Side-chain swaps in a nanobody against a halobacterial PemK/MazF toxin

The starting design was a 120-residue nanobody that could not be reliably placed on its target, a type II toxin-antitoxin system PemK/MazF family toxin from Halobacteria. All structures and binding effects were computed rather than measured, and may be mistaken.

Target sequence: MAYPQSAIVIAEDPFGNAPKRPYLILSNDHVPFYGQEYIAVVITTTARTEAIELTTNRFEKGRLPQMSYVSPWSVLTLKDWMITKQPAKATDTTVDDVRQEMEAYLRTD

Starting nanobody: QVQLQESGGGLVQAGGSLRLSCAASGSILSDLKVGWYRQAPGKQRELVAHSRPGYGPYYADSVKGRFTISRDNAKNTVYLQMNSLKPEDTAVYYCNADDVNSADPNSDYWGQGTQVTVSS

Predicted starting complex, target first:
């Protein structure tokens, strides 16, 4: 019925301007409108030092066709109808790493 | 390689019904997310309904309660039953399929479209 935390899904860009791409679901089942909306981060194929590389040990199930990178700064709300499939699932440790990086970007000083 | 063949479009009076068919080949239906999209002249293409394996169907608010998506695995075919048709349902209807076992974001396939015209 709904996509769980750590699901790696393929979805359209929320604005319809870019091709479909992978996203990592960060939200748990307590997010408002669970099953209709999710908190997610962008996955790209562009290597950046700030990104988290999705090495083989970061997948619990499945895979992506190319070496891929999570962008913890590229957070968005995904609508359920935009998601077409779930090719993979990340480890809980991967989600924790992404959350920690995202929190570092949000911390007040 | 998935191929899709739409059929069932045509001219119908307001209040009438049509059933669209999307026959798939090259993959079994249980491996496919199948969606119906429509595009009216001068408008962006919009999702009408879709069926994902293992999930309940989705309907756009504009068609909920009037349209029903269903699957016939034996015929490898997805249907869109359209009831209580309105002139604003006039559009070209496209079948779209995506292989849920493929990790490739660009693996979806489109039919050629079938015209639905609803006269008042």
């Amino acid at each position: 019925m709904a996509y769980p935390q750590s699901a790696i899904v393929i979805a359209e860009d929320p604005f319809g301007n870019a091709p479909k791409r992978p996203y990592l679901i960060l939200s748990n089942d307590h997010v408002p409108f669970y099953g209709q909306e999710y908190i997610a981060v962008v996955i790209t194929t562009t290597a950046r030092t700030e990104a988290i590389e999705l090495t083989t040990n970061r997948f619990e199930k499945g895979r992506l066709p190319q070496m891929s990178y999570v962008s913890p700064w590229s957070v968005l709300t995904l609508k359920d109808w935009m998601i077409t499939k779930q090719p993979a699932k990340a480890t809980d440790t991967t989600v924790d790493d992404v959350r920690q990086e995202m929190e570092a970007y949000l911390r007040t000083d | 390689q998935v191929q899709l063949q739409e059929s069932g479009g045509g001219l119908v009076q307001a209040g009438g019904s049509l059933r669209l068919s999307c026959a798939a080949s090259g993959s079994i239906l249980s491996d496919l997310k199948v969606g119906w999209y429509r595009q009216a002249p001068g408008k962006q293409r919009e999702l009408v309904a879709h069926s994902r394996p293992g999930y309940g169907p989705y309907y756009a608010d504009s068609v909920k309660g009037r349209f029903t998506i269903s699957r016939d695995n034996a015929k490898n075919t997805v249907y869109l039953q359209m009831n209580s048709l309105k002139p604003e349902d006039t559009a070209v209807y496209y079948c779209n399929a995506d292989d849920v076992n493929s990790a490739d974001p660009n693996s979806d396939y489109w039919g050629q479209g079938t015209q639905v015209t609803v006269s008042s």

Residues were numbered sequentially along each chain, without an antibody numbering scheme. Each round changed the template, meaning the best design so far, and was compared with it.

1. The first round put serine in place of the binder's Arg52 (CDR2) and tyrosine in place of Asp104 (CDR3), neither with known contacts. The predicted outcome was a loss. The variant also lacked a reliable placement, leaving no contacts to explain the result.

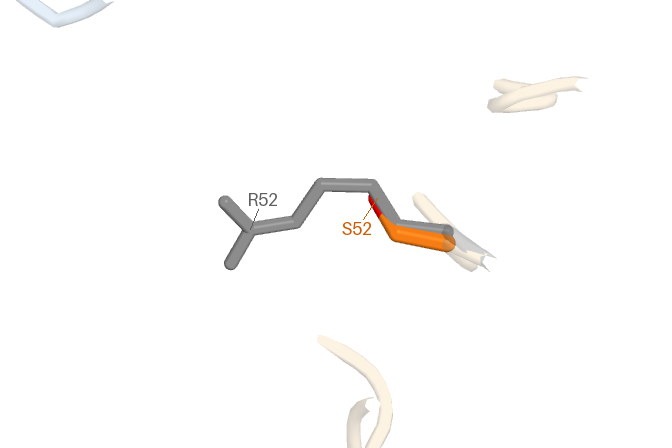
Serine in place of Arg52, with no target residue near enough to draw; close-ups show old side chains gray, new ones orange and target residues blue. In every panel, a dashed line is a polar contact in that particular model; the description keeps to bonds found in a majority of the models.

2. Glutamate went in place of Ser102 and tyrosine in place of Ser107, two CDR3 residues with no established partners. Given these swaps, the binder was predicted to bind worse. Its position remained uncertain, and neither swap could be singled out.

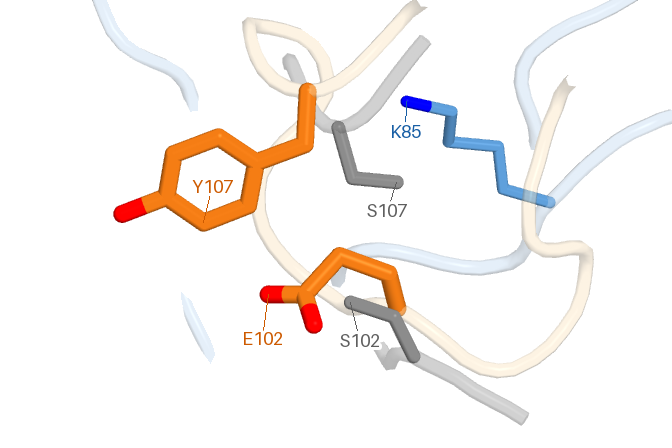
Glutamate in place of Ser102 and tyrosine in place of Ser107, with target Lys85.

3. Asparagine went in place of Ser102 and proline in place of Ala103, again without known contacts. The variant was expected to bind more tightly and became the template. A defined pose emerged, with Asn102 making a backbone hydrogen bond to target Lys85 and Pro103 resting against target Arg63. Proline restricts backbone motion and may have steadied CDR3, although the swaps were not separated.

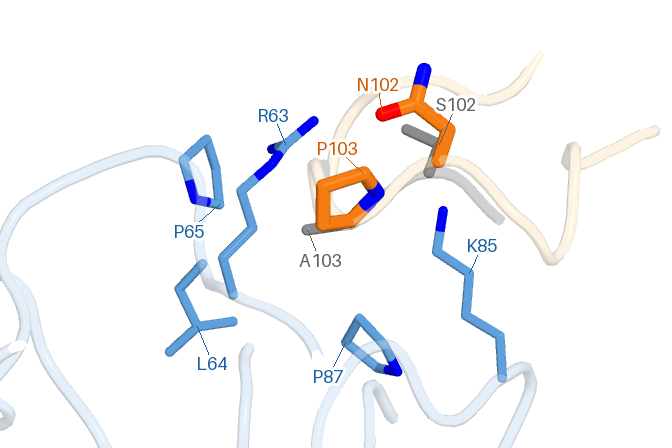
Asparagine in place of Ser102 and proline in place of Ala103, with target Arg63, Pro65 and Lys85.

4. Tyrosine went in place of Asp108, a CDR3 residue salt-bridged to target Lys20. Predicted affinity was far lower, and the pose became uncertain. Neutral tyrosine cannot form that charge pair, which probably helped anchor the loop.

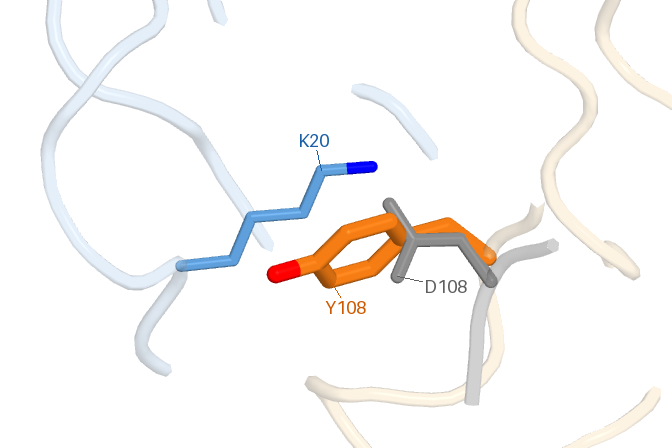
Tyrosine in place of Asp108, with target Lys20.

5. Threonine went in place of Pro103, which lay against target Arg63. Computed binding moved sharply downward, and no dependable placement remained. Threonine leaves the backbone freer, suggesting that the proline ring helped shape CDR3.

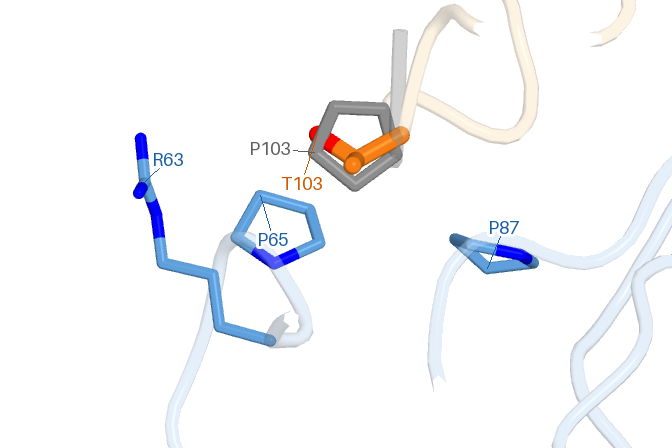
Threonine in place of Pro103, with target Arg63, Pro65 and Pro87.

6. Isoleucine went in place of His50 (CDR2), which grazed target Trp81 and Ile83, and glutamate in place of Ser107, which hydrogen-bonded to target Lys85. The modelled outcome was a large loss, with no settled pose. Glutamate may have been too long for serine's site, or branched isoleucine may have fitted poorly; their effects could not be separated.

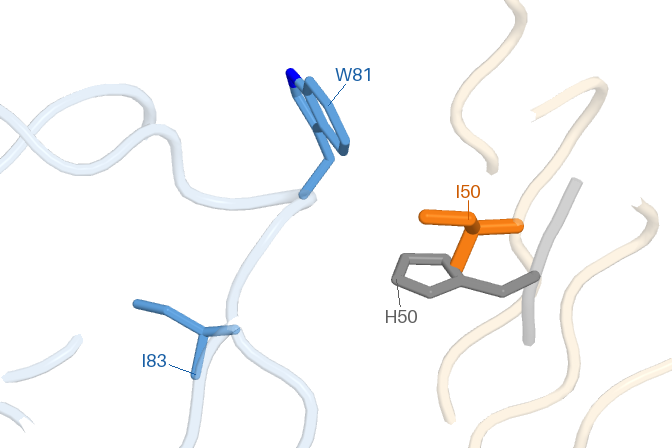
Isoleucine in place of His50, with target Trp81 and Ile83.

7. Leucine went in place of Tyr58, a CDR2 residue lying against target Trp81. With this swap the binder was predicted to bind far worse, and its placement became unreliable. Hydrophobicity alone seemed insufficient beside the tryptophan, whose flat surface suits another ring.

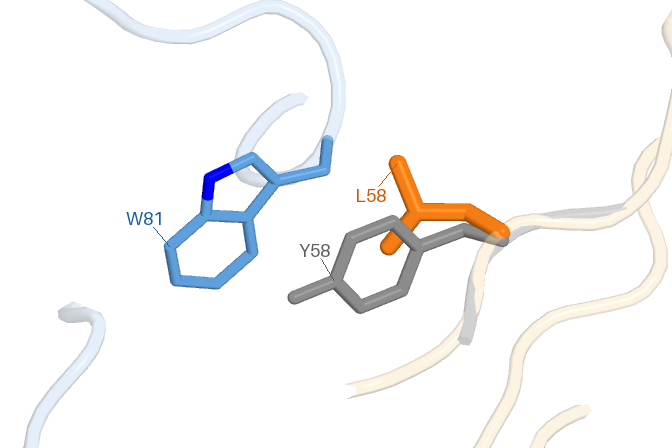
Leucine in place of Tyr58, with target Trp81.

8. Valine went in place of Arg52, which formed a salt bridge with target Asp80, hydrogen-bonded to Tyr3 and the backbones of Asp80 and Ile83, and touched Thr84. The variant was expected to bind far more weakly. It had no well-defined pose, probably because short, nonpolar valine could replace none of those polar bonds.

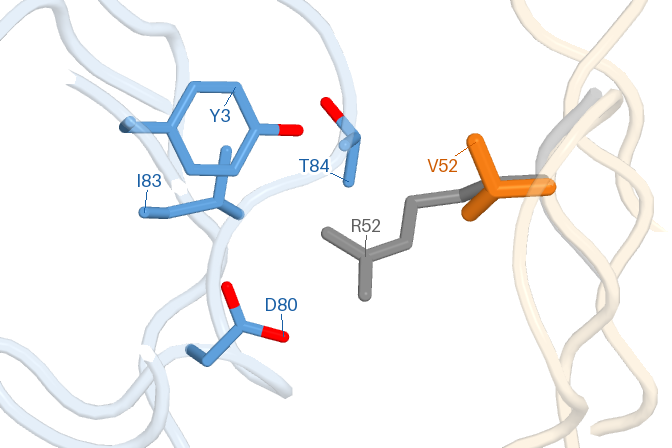
Valine in place of Arg52, with target Tyr3, Asp80, Ile83 and Thr84.

9. Leucine went in place of Tyr55, a CDR2 residue resting on target Tyr3. Predicted affinity was similar, and the template was kept. Leu55 touched target Met1 instead, while binder Arg52 lost its packing against target Thr84. One nonpolar contact had apparently been traded for another.

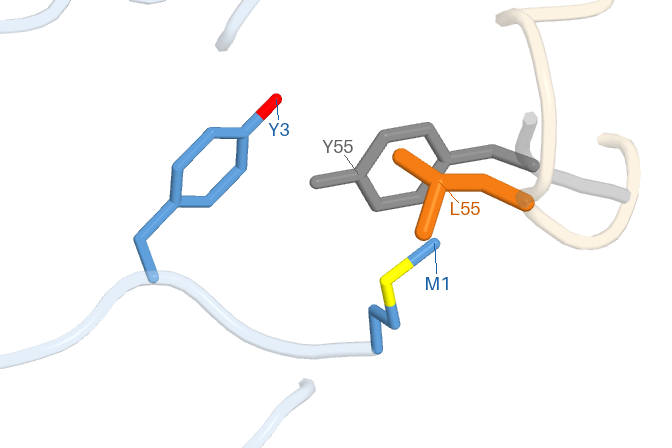
Leucine in place of Tyr55, with target Met1 and Tyr3.

10. Phenylalanine went in place of the same Tyr55, beside target Tyr3. Computed binding moved upward, and the variant became the template. Phe55 touched both Met1 and Tyr3, whereas tyrosine and leucine had each reached only one. A ring without a hydroxyl probably fitted this nonpolar patch better.

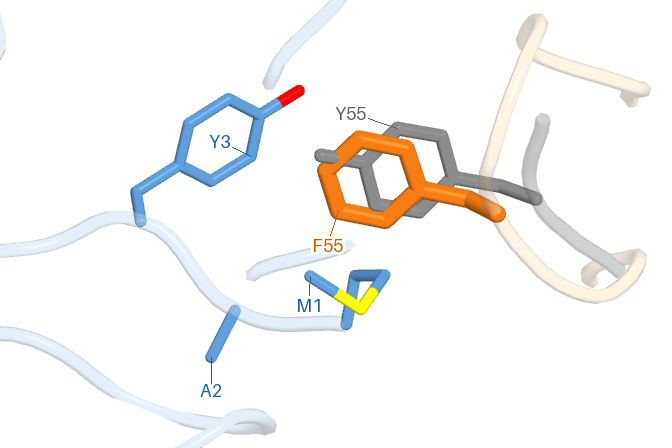
Phenylalanine in place of Tyr55, with target Met1, Ala2 and Tyr3.

11. Asparagine went in place of Tyr58, the neighbor of target Trp81. The predicted outcome was a loss. Asn58 still touched Trp81 and added a hydrogen bond to target Asp80. Binder Tyr37 and Leu47 gained contacts with target Glu12 and Trp81, respectively. Binder His50 exchanged packing against Trp81 for a hydrogen bond to its backbone, and binder Pro105 left target Lys20. These additions apparently could not replace the aromatic ring, although asparagine's flat, polar amide fared better than leucine had.

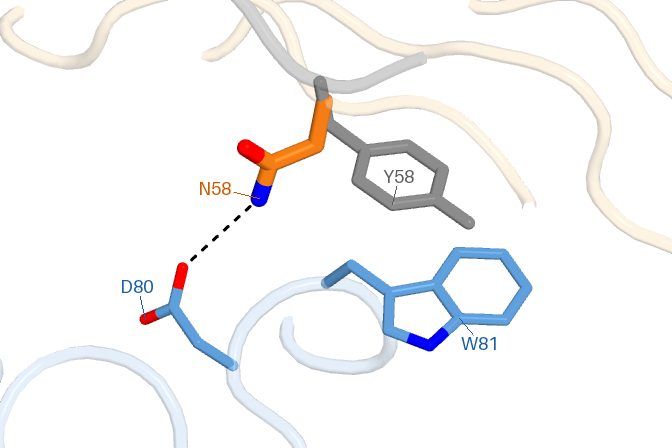
Asparagine in place of Tyr58, with target Asp80 and Trp81.

12. Isoleucine went in place of Val100, a CDR3 residue nestled against target Lys85. The binder was predicted to bind about as well as before, and valine was retained. Ile100 made the same contact, so its extra carbon seemed to add little.

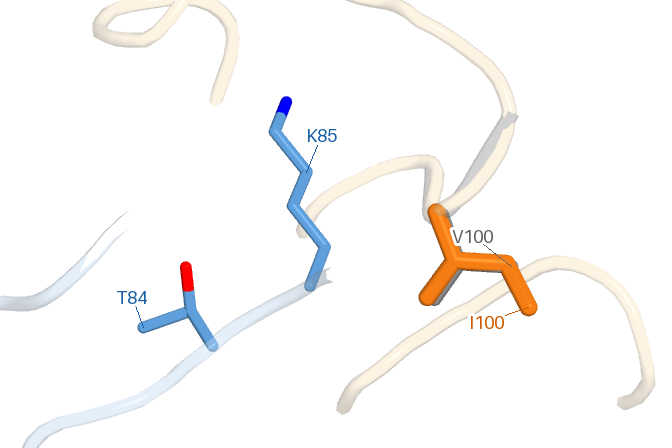
Isoleucine in place of Val100, with target Thr84 and Lys85.

13. Serine went in place of Asp99, which made a backbone hydrogen bond to target Lys85, and glutamate in place of Val100, which leaned on that lysine. The variant was expected to bind far more weakly and could not be reliably positioned. Moving the negative charge along CDR3 may have disturbed the loop or cost nonpolar contact, but neither swap was tested alone.

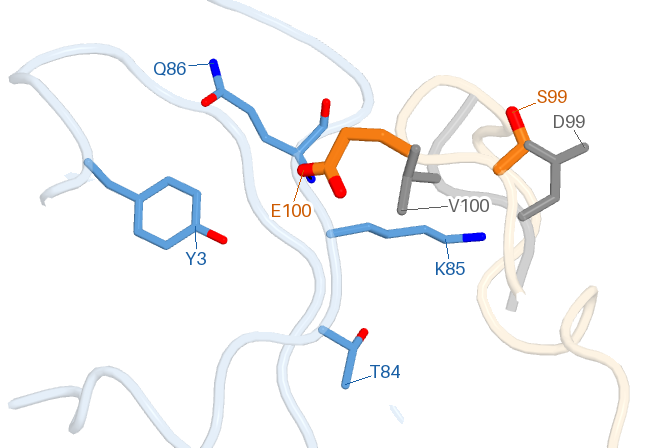
Serine in place of Asp99 and glutamate in place of Val100, with target Tyr3, Thr84 and Lys85.

14. Leucine went in place of Lys33, a CDR1 residue touching target Thr84. Predicted affinity was lower. Leu33 still touched Thr84, so the contacts did not explain the decline.

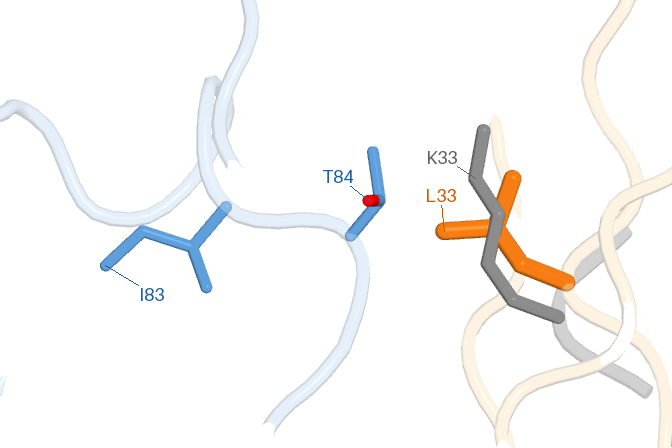
Leucine in place of Lys33, with target Ile83 and Thr84.

15. Threonine went in place of the same Lys33, next to target Thr84. Computed binding moved upward, and this variant became the template. Thr33 kept the packing and added a hydrogen bond to the Thr84 backbone. Binder His50 gained a hydrogen bond to the target's Trp81 backbone, and binder Asp98 gained one to Thr84. A short side chain with a hydroxyl probably allowed a polar fit that lysine and leucine had not.

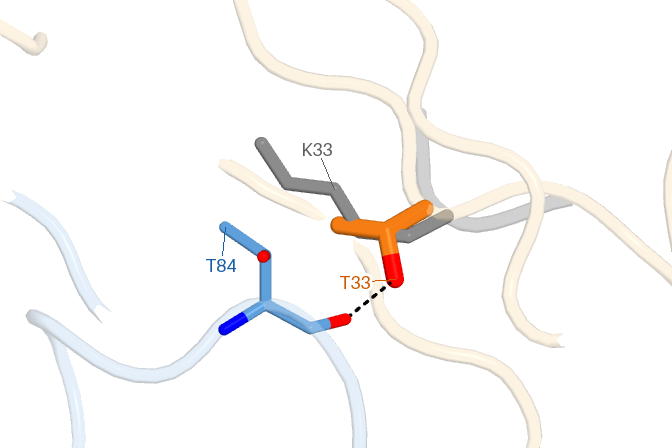
Threonine in place of Lys33, with target Thr84.

16. Leucine went in place of Phe55, which touched target Met1 and Tyr3, and valine in place of Pro105 (CDR3), which touched target Ile10 and Pro65. The modelled outcome was a large loss. Leu55 kept only Met1, while Val105 met Ile10, Lys20 and Arg21 but not Pro65. At target Thr84, binder Thr33 lost its packing and Asp98 its hydrogen bond. Rounds 9 and 10 suggested that leucine carried some of the cost; removing proline may also have loosened CDR3.

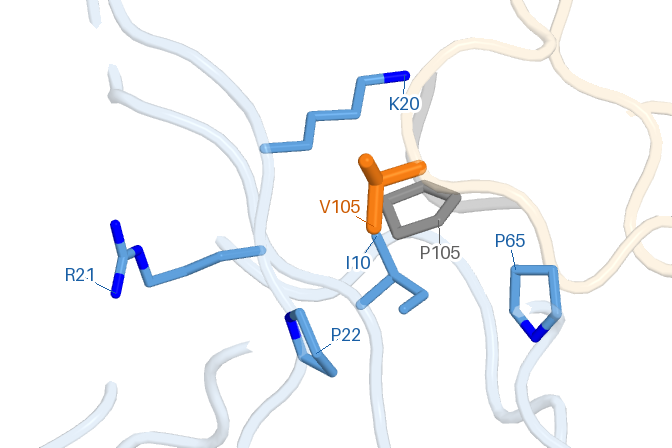
Valine in place of Pro105, with target Ile10, Lys20, Arg21 and Pro65.

17. Arginine went in place of Val100, which lay against target Lys85. Given this swap, the binder was predicted to bind worse. Arg100 only brushed the lysine, plausibly because like charges repel, whereas valine and isoleucine could both settle against it.

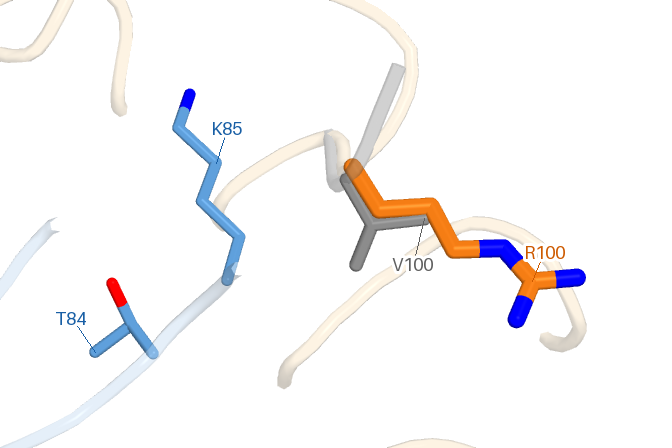
Arginine in place of Val100, with target Thr84 and Lys85.

18. Aspartate went in place of Pro103, which rested on target Arg63. The variant was expected to bind far more weakly. Asp103 kept that contact and even added a salt bridge to Arg63, so its contacts did not account for the loss. Together with round 5, this suggested that proline's backbone constraint mattered more than a charge pair.

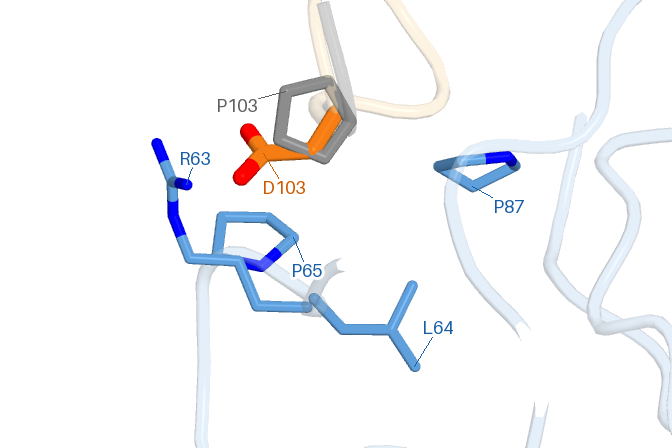
Aspartate in place of Pro103, with target Arg63, Leu64, Pro65 and Pro87.

The best design was the template from round 15, carrying Thr33, Phe55, Asn102 and Pro103. It was predicted to bind far better than the start, with moderate confidence in the modelled interface.

Final nanobody: QVQLQESGGGLVQAGGSLRLSCAASGSILSDLTVGWYRQAPGKQRELVAHSRPGFGPYYADSVKGRFTISRDNAKNTVYLQMNSLKPEDTAVYYCNADDVNNPDPNSDYWGQGTQVTVSS

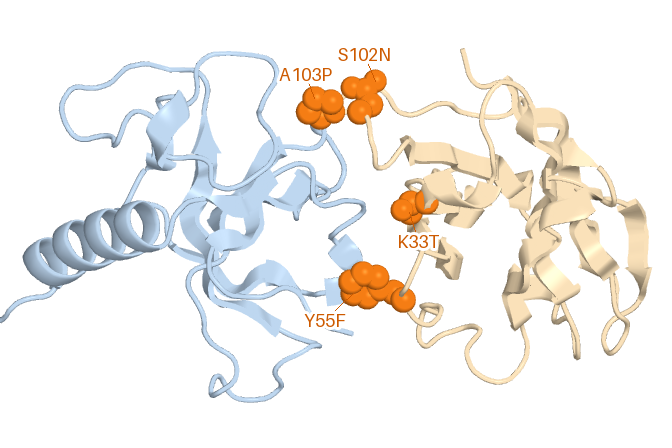
The final complex, with the target pale blue, the binder pale orange and the side chains that differ from the start as orange spheres.

The predictions favored a binder that engaged the target from Asp80 to Lys85 with all three CDRs. Binder Arg52 supplied a long, positive hydrogen-bond donor for target Asp80 and the nearby backbone, while small, polar Thr33 suited target Thr84. Aromatic rings were preferred at binder position 58, against target Trp81, and at 55, where phenylalanine covered target Met1 and Tyr3. CDR3 surrounded target Lys85 with a salt bridge from Asp98, hydrogen bonds from Ser107 and the loop backbone, and a branched nonpolar residue at 100. Binder Asp108 paired with target Lys20, and Pro103 lay against target Arg63. Binder Pro105, against target Ile10 and Pro65, also appeared worth keeping, though it was never changed alone.

The predictions argued against nonpolar or neutral replacements for Arg52 and Asp108, removing the ring at 58, leucine at 33, a positive charge at 100, and giving up Pro103, even for a new salt bridge.